Designing a minibinder against an archaeal phosphoribosyltransferase domain protein

The target is a phosphoribosyltransferase domain-containing protein from unclassified Candidatus Bathyarchaeota, and the sequence may cover just one domain. Its site is mostly helical, with a short strand and nearby loops, and mixes aromatic and aliphatic side chains with several arginines.

Target sequence: MSIGEKPIGWRQLHRLIGELADGIRASNFKPDIIIGLGRRGWVFARLLSDHLGVSDLITLHASIPIDVGRISLELRNRRILIAFDVEEAADALGDAIQNLRDYGASEIRTATLLLPRSSKIAVDYHHSLGEEVIYPWELHRRRGA

Starting binder, 63 residues: MREGSAEYLFRVDREQAPQLADAFLDMGISPEDVRVEPDPAAAGEPDPERRRNARVVRVLIPL

Structure prediction before any mutation:
């Protein structure tokens, strides 16, 4: 049975990233570093980096705890944007924030593309579409695997 | 597809590179549009472990 979700393609994904970046700029948050948390977060962070002009990008697995040994940049007094996907990384987000604070980050904000209405986590930047959306990679998994 | 696409570079480590490449394949990117290679910027890195660990994933992403 087809669910009431509407899949998005790469064009819509780029548009949503651009709108997310517009919201970040409108809030006057100017991150020094973007951290992608989890594989999809790595993609979101890379796409956001172009829109925000932030070249310092860190890719972390969405593990608990995060592997701080992969962090090669000084975090003290830095403003950090964490980009992540809710399905992939929501469970690790709180621990990631706490670890980055422990390493001296002065401000940490969070961004995801789509935050489901059922989600209990607070995210600073997200689209308010509200409905579940099937990402291009989820469509194949749901139908064949 | 190439006419409406842009090339992206991801600087990652040896463990992350295959995971990221696999994620792009899952996202419908053709295998010929995703490449993993040693990071040429790491040639000047004095630590040999960091040189060996540095990777670039090149991907042609539809716009």
């Amino acid at each position: 049975m087809s669910i009431g979700e509407k899949p998005i393609g790469w064009r819509q994904l780029h548009r949503l990233i651009g709108e997310l970046a517009d919201g970040i700029r409108a809030s006057n948050f100017k991150p020094d570093i973007i951290i992608g948390l989890g594989r999809r977060g790595w993609v979101f962070a890379r796409l956001l980096s172009d829109h925000l002009g932030v070249s310092d990008l860190i890719t972390l697995h969405a593990s608990i705890p995060i592997d701080v040994g992969r962090i090669s940049l000084e975090l003290r007094n830095r403003r950090i944007l964490i980009a992540f996907d809710v399905e992939e990384a929501a469970d690790a987000l709180g621990d990631a924030i706490q670890n980055l604070r422990d390493y001296g980050a002065s401000e940490i904000r969070t961004a995801t593309l789509l935050l489901p209405r059922s989600s209990k986590i607070a995210v600073d930047y997200h689209h308010s579409l509200g409905e579940e959306v099937i990402y291009p990679w989820e469509l194949h998994r749901r139908r064949g695997a | 597809m190439r006419e409406g696409s842009a090339e992206y570079l991801f600087r990652v480590d040896r463990e992350q590179a295959p995971q990221l490449a696999d994620a792009f394949l899952d996202m419908g990117i053709s295998p010929e549009d995703v490449r993993v290679e040693p990071d040429p910027a790491a040639a000047g890195e004095p630590d040999p472990e960091r040189r060996r660990n540095a990777r670039v994933v090149r991907v042609l992403i539809p716009l």

All structures and outcomes here are computed, and none has been confirmed by experiment. Each trial mutates the best design so far, called the reference, and is compared with it.

What does F10M+D13L+M27F do to the starting design? Binder Phe10 rests against target Val43 and Arg46, and Asp13 forms a salt bridge with target Arg70. Met27 contacts target Trp10 and Trp137, with a backbone hydrogen bond to the former. The calculation strongly disfavors the variant and cannot place it reliably. Leucine cannot form a salt bridge and phenylalanine is stiffer than methionine, but no single mutation can be blamed.

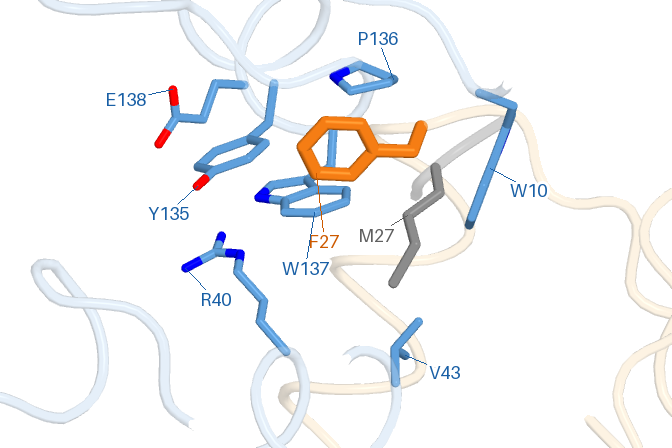
M27F laid onto the reference pose near target Trp10, Val43 and Trp137, with the old side chain gray, the new one orange and target residues blue. Here and below, any dashes link polar atoms that lie close in one sampled model; the text goes by what most predictions agree on, which may be fewer bonds.

How about I29L alone, at a binder loop residue that leans on target Trp10? Predicted affinity decreases sharply, and no dependable pose emerges. Leucine only moves a branch along the side chain, so the fit against the tryptophan, or the loop's own shape, may be very exacting.

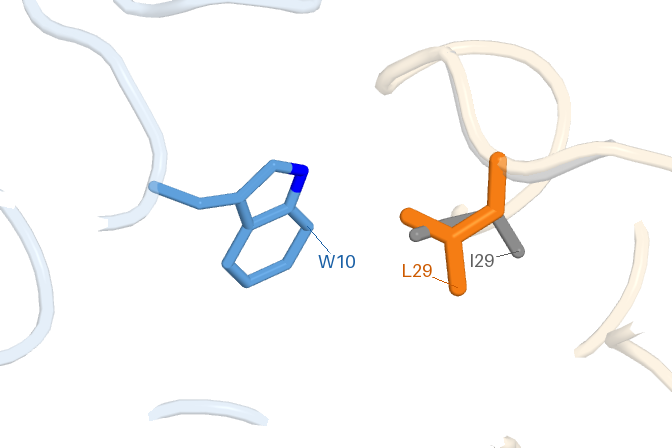
I29L laid onto the reference pose beside target Trp10.

What follows from R11K+Q19R? Binder Arg11 only grazes target Thr59, while Gln19, in the first helix, lies against target Trp42. The pair is expected to hurt badly, leaving the binder's position uncertain. Arg19 would bring a positive charge near target Arg39, a plausible source of repulsion, though it is not tested alone.

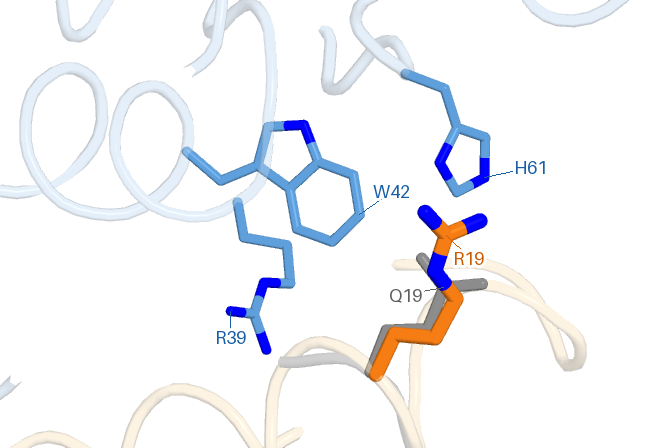
Q19R laid onto the reference pose near target Arg39, Trp42 and His61.

How does L9F+D13N fare? Binder Leu9 hydrogen-bonds through its backbone to target Arg46, and Asp13 pairs with target Arg70. The modelled interface deteriorates. Phe9 keeps the backbone bond, but Asn13 finds no lasting partner, so the lost charge pair is the more visible explanation.

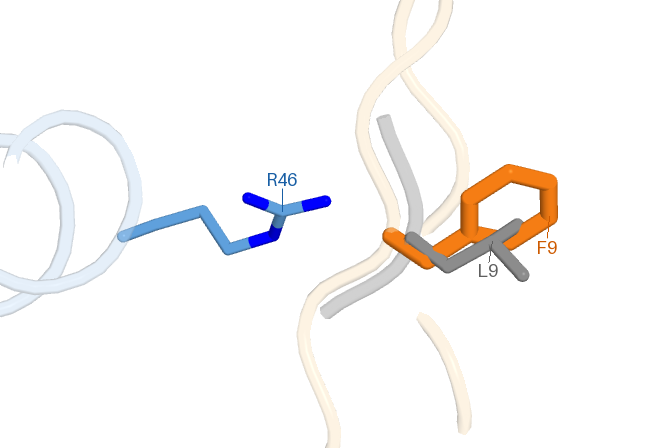
L9F beside target Arg46.

And L9E+F10W, which changes that same leucine and the neighboring phenylalanine lying on target Val43 and Arg46? Predicted affinity increases, and this becomes the reference. Glu9 retains the backbone bond. The binder's new Trp10 keeps the old contacts, adds target Trp42 and hydrogen-bonds to its backbone, while binder Met27 gains target Val43. Both the larger ring and an acid near Arg46 could contribute.

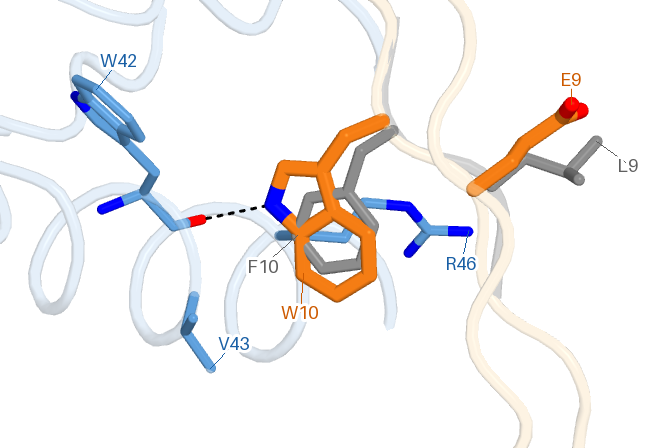
L9E+F10W with target Trp42, Val43 and Arg46.

What happens with E9P+L63Q? Binder Glu9 holds the backbone bond to target Arg46, and the terminal Leu63 touches target His14. This is predicted to destabilize the complex greatly. The binder shifts, the Arg46 bond disappears and Gln63 makes only glancing contact. Binder Tyr8 leaves target Arg46 and Leu47 for Ser55, and binder Trp10 loses its hydrogen bond. Proline lacks an amide hydrogen and restricts a strand's backbone, making it the likelier cause.

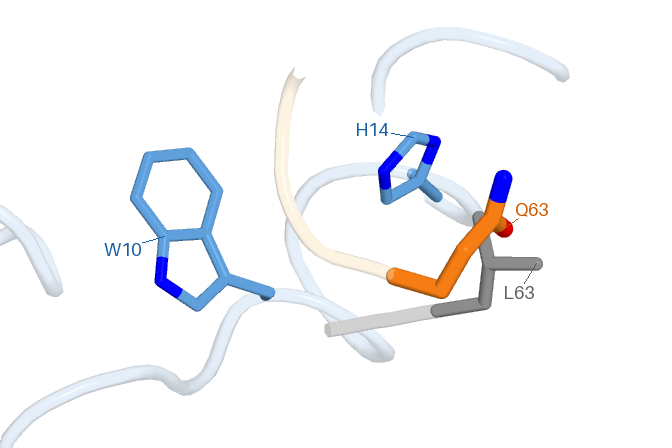
L63Q near target Trp10 and His14.

Where does L25A+I61E lead? Binder Leu25 just brushes target His140, and Ile61 sits against target Trp10. The calculation heavily disfavors the pair and yields no trustworthy pose. A charge probably suits the tryptophan's nonpolar face poorly, although shortening Leu25 could also weaken the binder's fold.

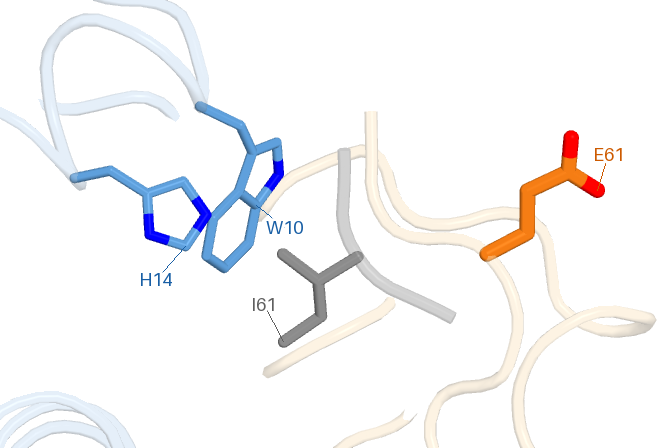
I61E laid onto the reference pose near target Trp10 and His14.

What of L25I+D26W, changing the leucine near target His140 and the aspartate that forms a salt bridge with target Arg39? Predicted affinity falls steeply. Binder Trp26 reaches target His140 and Arg141, but the salt bridge is gone, Ile25 makes no consistent contact, and binder Gln19 loses target Trp42. The added bulk seems a poor exchange for the charge.

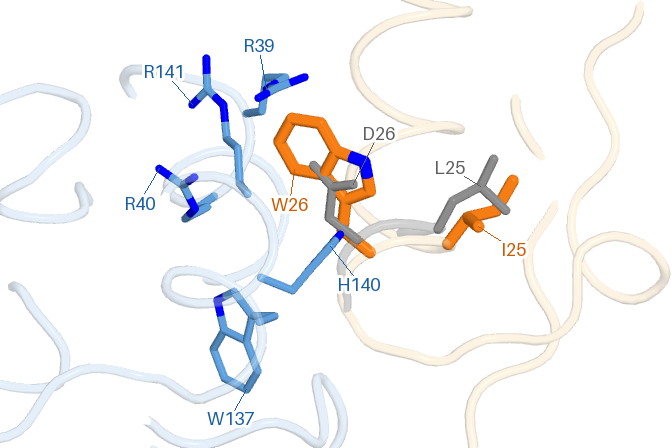
L25I+D26W near target Arg39, His140 and Arg141.

What does W10K do, replacing the binder tryptophan that covers target Trp42, Val43 and Arg46? The modelled interface deteriorates severely, with no reliable placement. Lysine removes a broad nonpolar surface and puts a positive charge near Arg46, and both effects probably count against it.

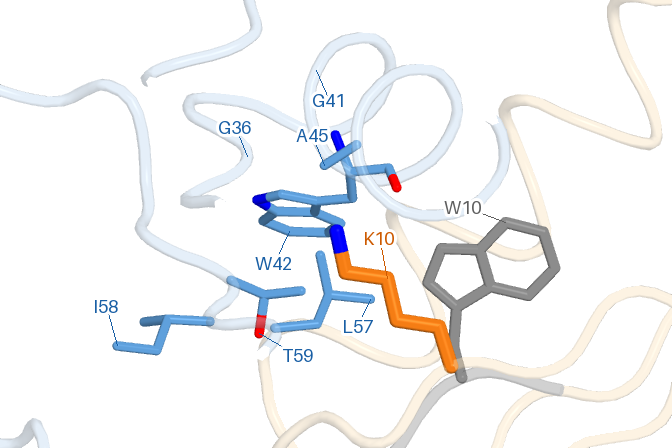
W10K laid onto the reference pose near target Trp42, Leu57 and Thr59.

How does Q16T+F24V+I61Y compare? Binder Gln16 touches target Trp42 and His61 and hydrogen-bonds to Thr59, including its backbone. Phe24 contacts target Trp10 and Val43, and Ile61 contacts target Trp10. The set is disfavored by the calculation. Thr16 keeps Trp42 and bonds to His61 but loses Thr59, and Val24 scarcely reaches Val43. Tyr61 adds target His14 and Leu47, and binder Tyr8 gains His14 and Asp50, while binder Pro62 loses its backbone bond to His14. The losses apparently outweigh the gains.

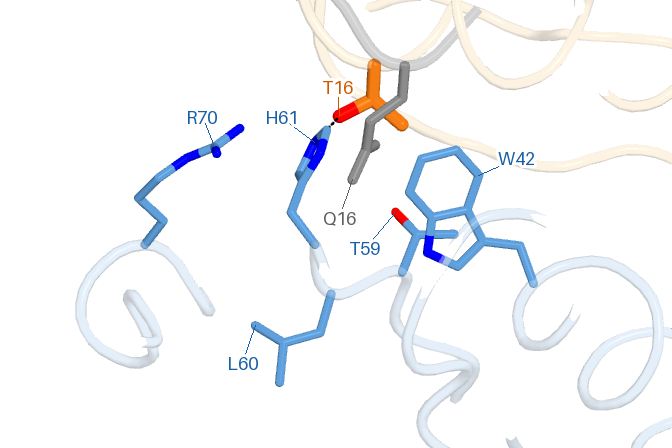
Q16T with target Trp42, Thr59 and His61.

What comes of D13N+E15I+D22S, three changes to binder acids? Asp13 pairs with target Arg70, while Glu15 and Asp22 only skim target His61 and Arg39, respectively. Predicted affinity decreases. Asn13 again has no stable partner, and Ile15 and Ser22 remain marginal. Losing negative charge opposite an arginine-rich surface is a reasonable explanation.

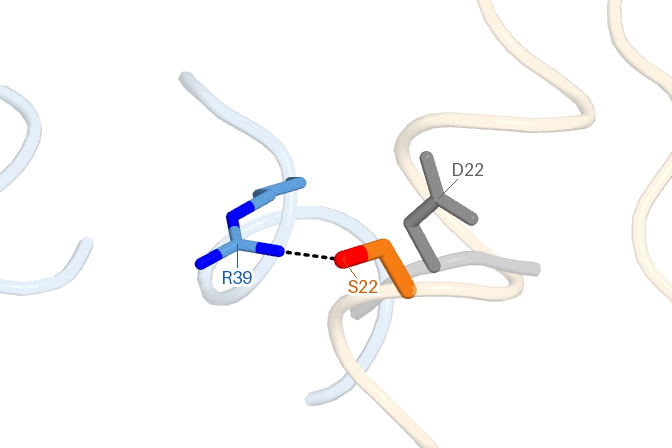
D22S near target Arg39.

What about Y8S, at the binder tyrosine resting on target Arg46 and Leu47? It is expected to hurt greatly, and the complex can no longer be modelled with confidence. Serine is presumably too small to cover the leucine and the arginine's long side chain.

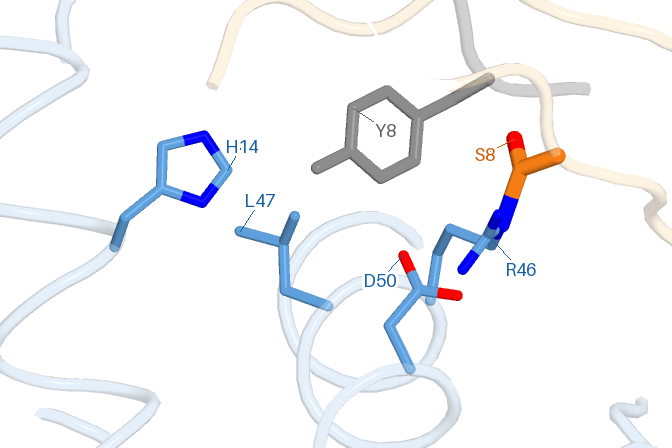
Y8S laid onto the reference pose near target His14, Arg46, Leu47 and Asp50.

How does the calculation treat D26E, at the binder aspartate paired with target Arg39? The mutation is favored and joins the reference. Glu26 forms the same salt bridge. Its extra methylene may allow better geometry, and glutamate generally suits a helix better than aspartate, but the contacts alone do not explain the gain.

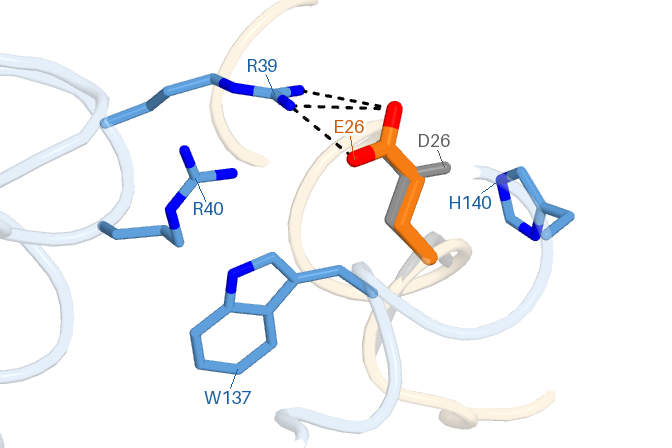
D26E with target Arg39, Arg40, Trp137 and His140.

What is the effect of D13L+A23S+R50E? In this reference, binder Asp13 has no persistent contact, Ala23 sits against target Arg39, and Arg50 lightly touches target Arg70 and Ser72. The trio is predicted to destabilize the complex substantially. Leu13 now contacts Arg70, Ser23 hydrogen-bonds to Arg39, and Glu50 has no regular partner. These contacts do not account for so large a decline.

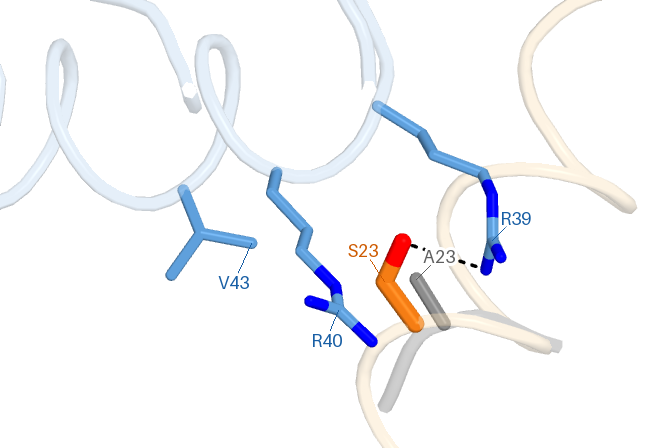
A23S near target Arg39, Arg40 and Val43.

And Q19I+R50Q, where binder Gln19 lies against target Arg39 and Trp42, and Arg50 grazes target Arg70 and Ser72? Predicted affinity is essentially unchanged, so the reference stays. Ile19 keeps both contacts, while Gln50 sits clear of the target. Position 19 appears not to need a polar tip.

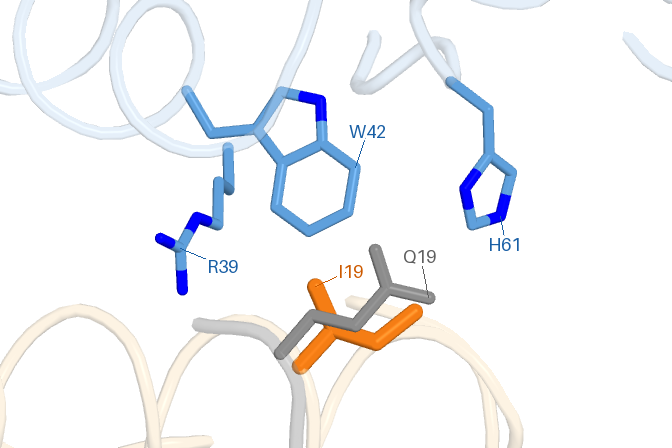
Q19I with target Arg39, Trp42 and His61.

What does S5Y+W10I+V34I bring? Binder Ser5 and Val34 make no sustained contact, while binder Trp10 covers target Trp42, Val43 and Arg46 and bonds to the Trp42 backbone. The modelled interface improves, and all three are carried forward. Ile10 keeps only Arg46, and Tyr5 and Ile34 stay off the target. Elsewhere, binder Glu26 adds a salt bridge to target Arg40, and binder Arg50 hydrogen-bonds to the backbone of target Gly69. The new residues all suit strands and may subtly reseat the binder, but none can be credited individually.

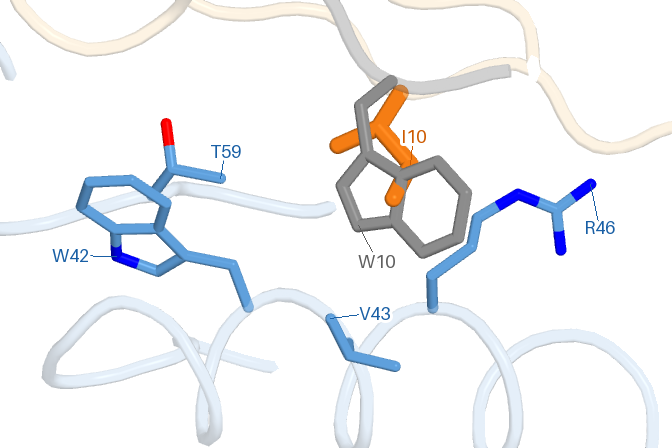
W10I with target Trp42, Val43, Arg46 and Thr59.

What happens under Q16W+M27T? Binder Gln16 touches target Trp42 and hydrogen-bonds to Thr59, while Met27 nestles among target Trp10, Val43 and Trp137. Predicted affinity drops sharply, and no convincing pose remains. Tryptophan probably cannot reproduce glutamine's bonds, and threonine lacks methionine's reach, so either could be responsible.

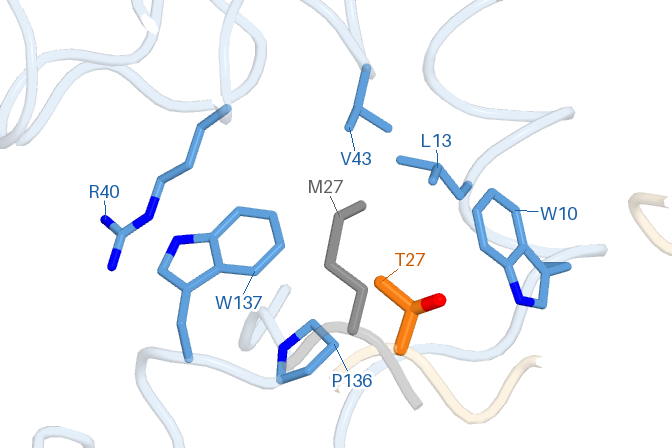
M27T laid onto the reference pose near target Trp10, Val43 and Trp137.

The best design overall carries S5Y+L9E+F10I+D26E+V34I relative to the start. The calculation favors it by a wide margin over the starting binder and models its interface confidently.

Final sequence: MREGYAEYEIRVDREQAPQLADAFLEMGISPEDIRVEPDPAAAGEPDPERRRNARVVRVLIPL

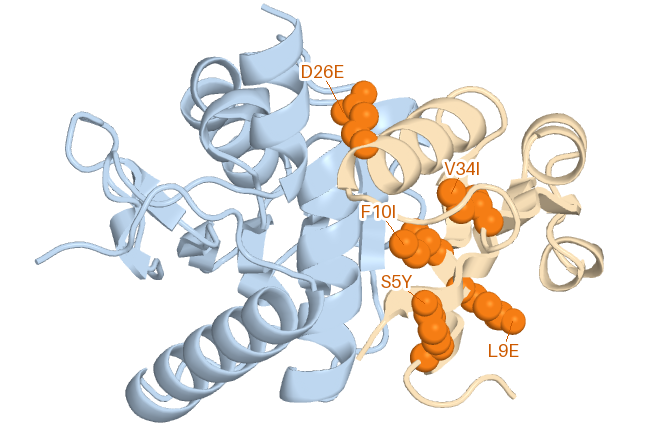
The final complex, with the target pale blue, the binder pale orange and side chains that differ from the start as orange spheres.

What, then, does this target want? Along the binder's first strand, the predictions favor a large side chain such as Tyr8 over target Arg46 and Leu47, a backbone at position 9 that can bond to Arg46, and a hydrophobic residue at position 10, where both tryptophan and isoleucine appear in improved designs. Around target Trp10 and Val43 they favor keeping the binder's nonpolar cluster of Phe24, Met27, Ile29 and Ile61, with Ile29 sensitive even to leucine.

The predictions also favor acids facing the target's arginines: Glu26 opposite Arg39 and Arg40 and, less certainly, Asp13 opposite Arg70. Binder Gln16 is worth keeping for its hydrogen bonds to target Thr59, while position 19 tolerates glutamine or isoleucine against Trp42. The clearest things to avoid are serine at binder position 8, lysine at 10 and leucine at 29. Proline at 9, arginine at 19, tryptophan at 16 or 26 and glutamate at 61 also look unfavorable, though each is seen only alongside another mutation.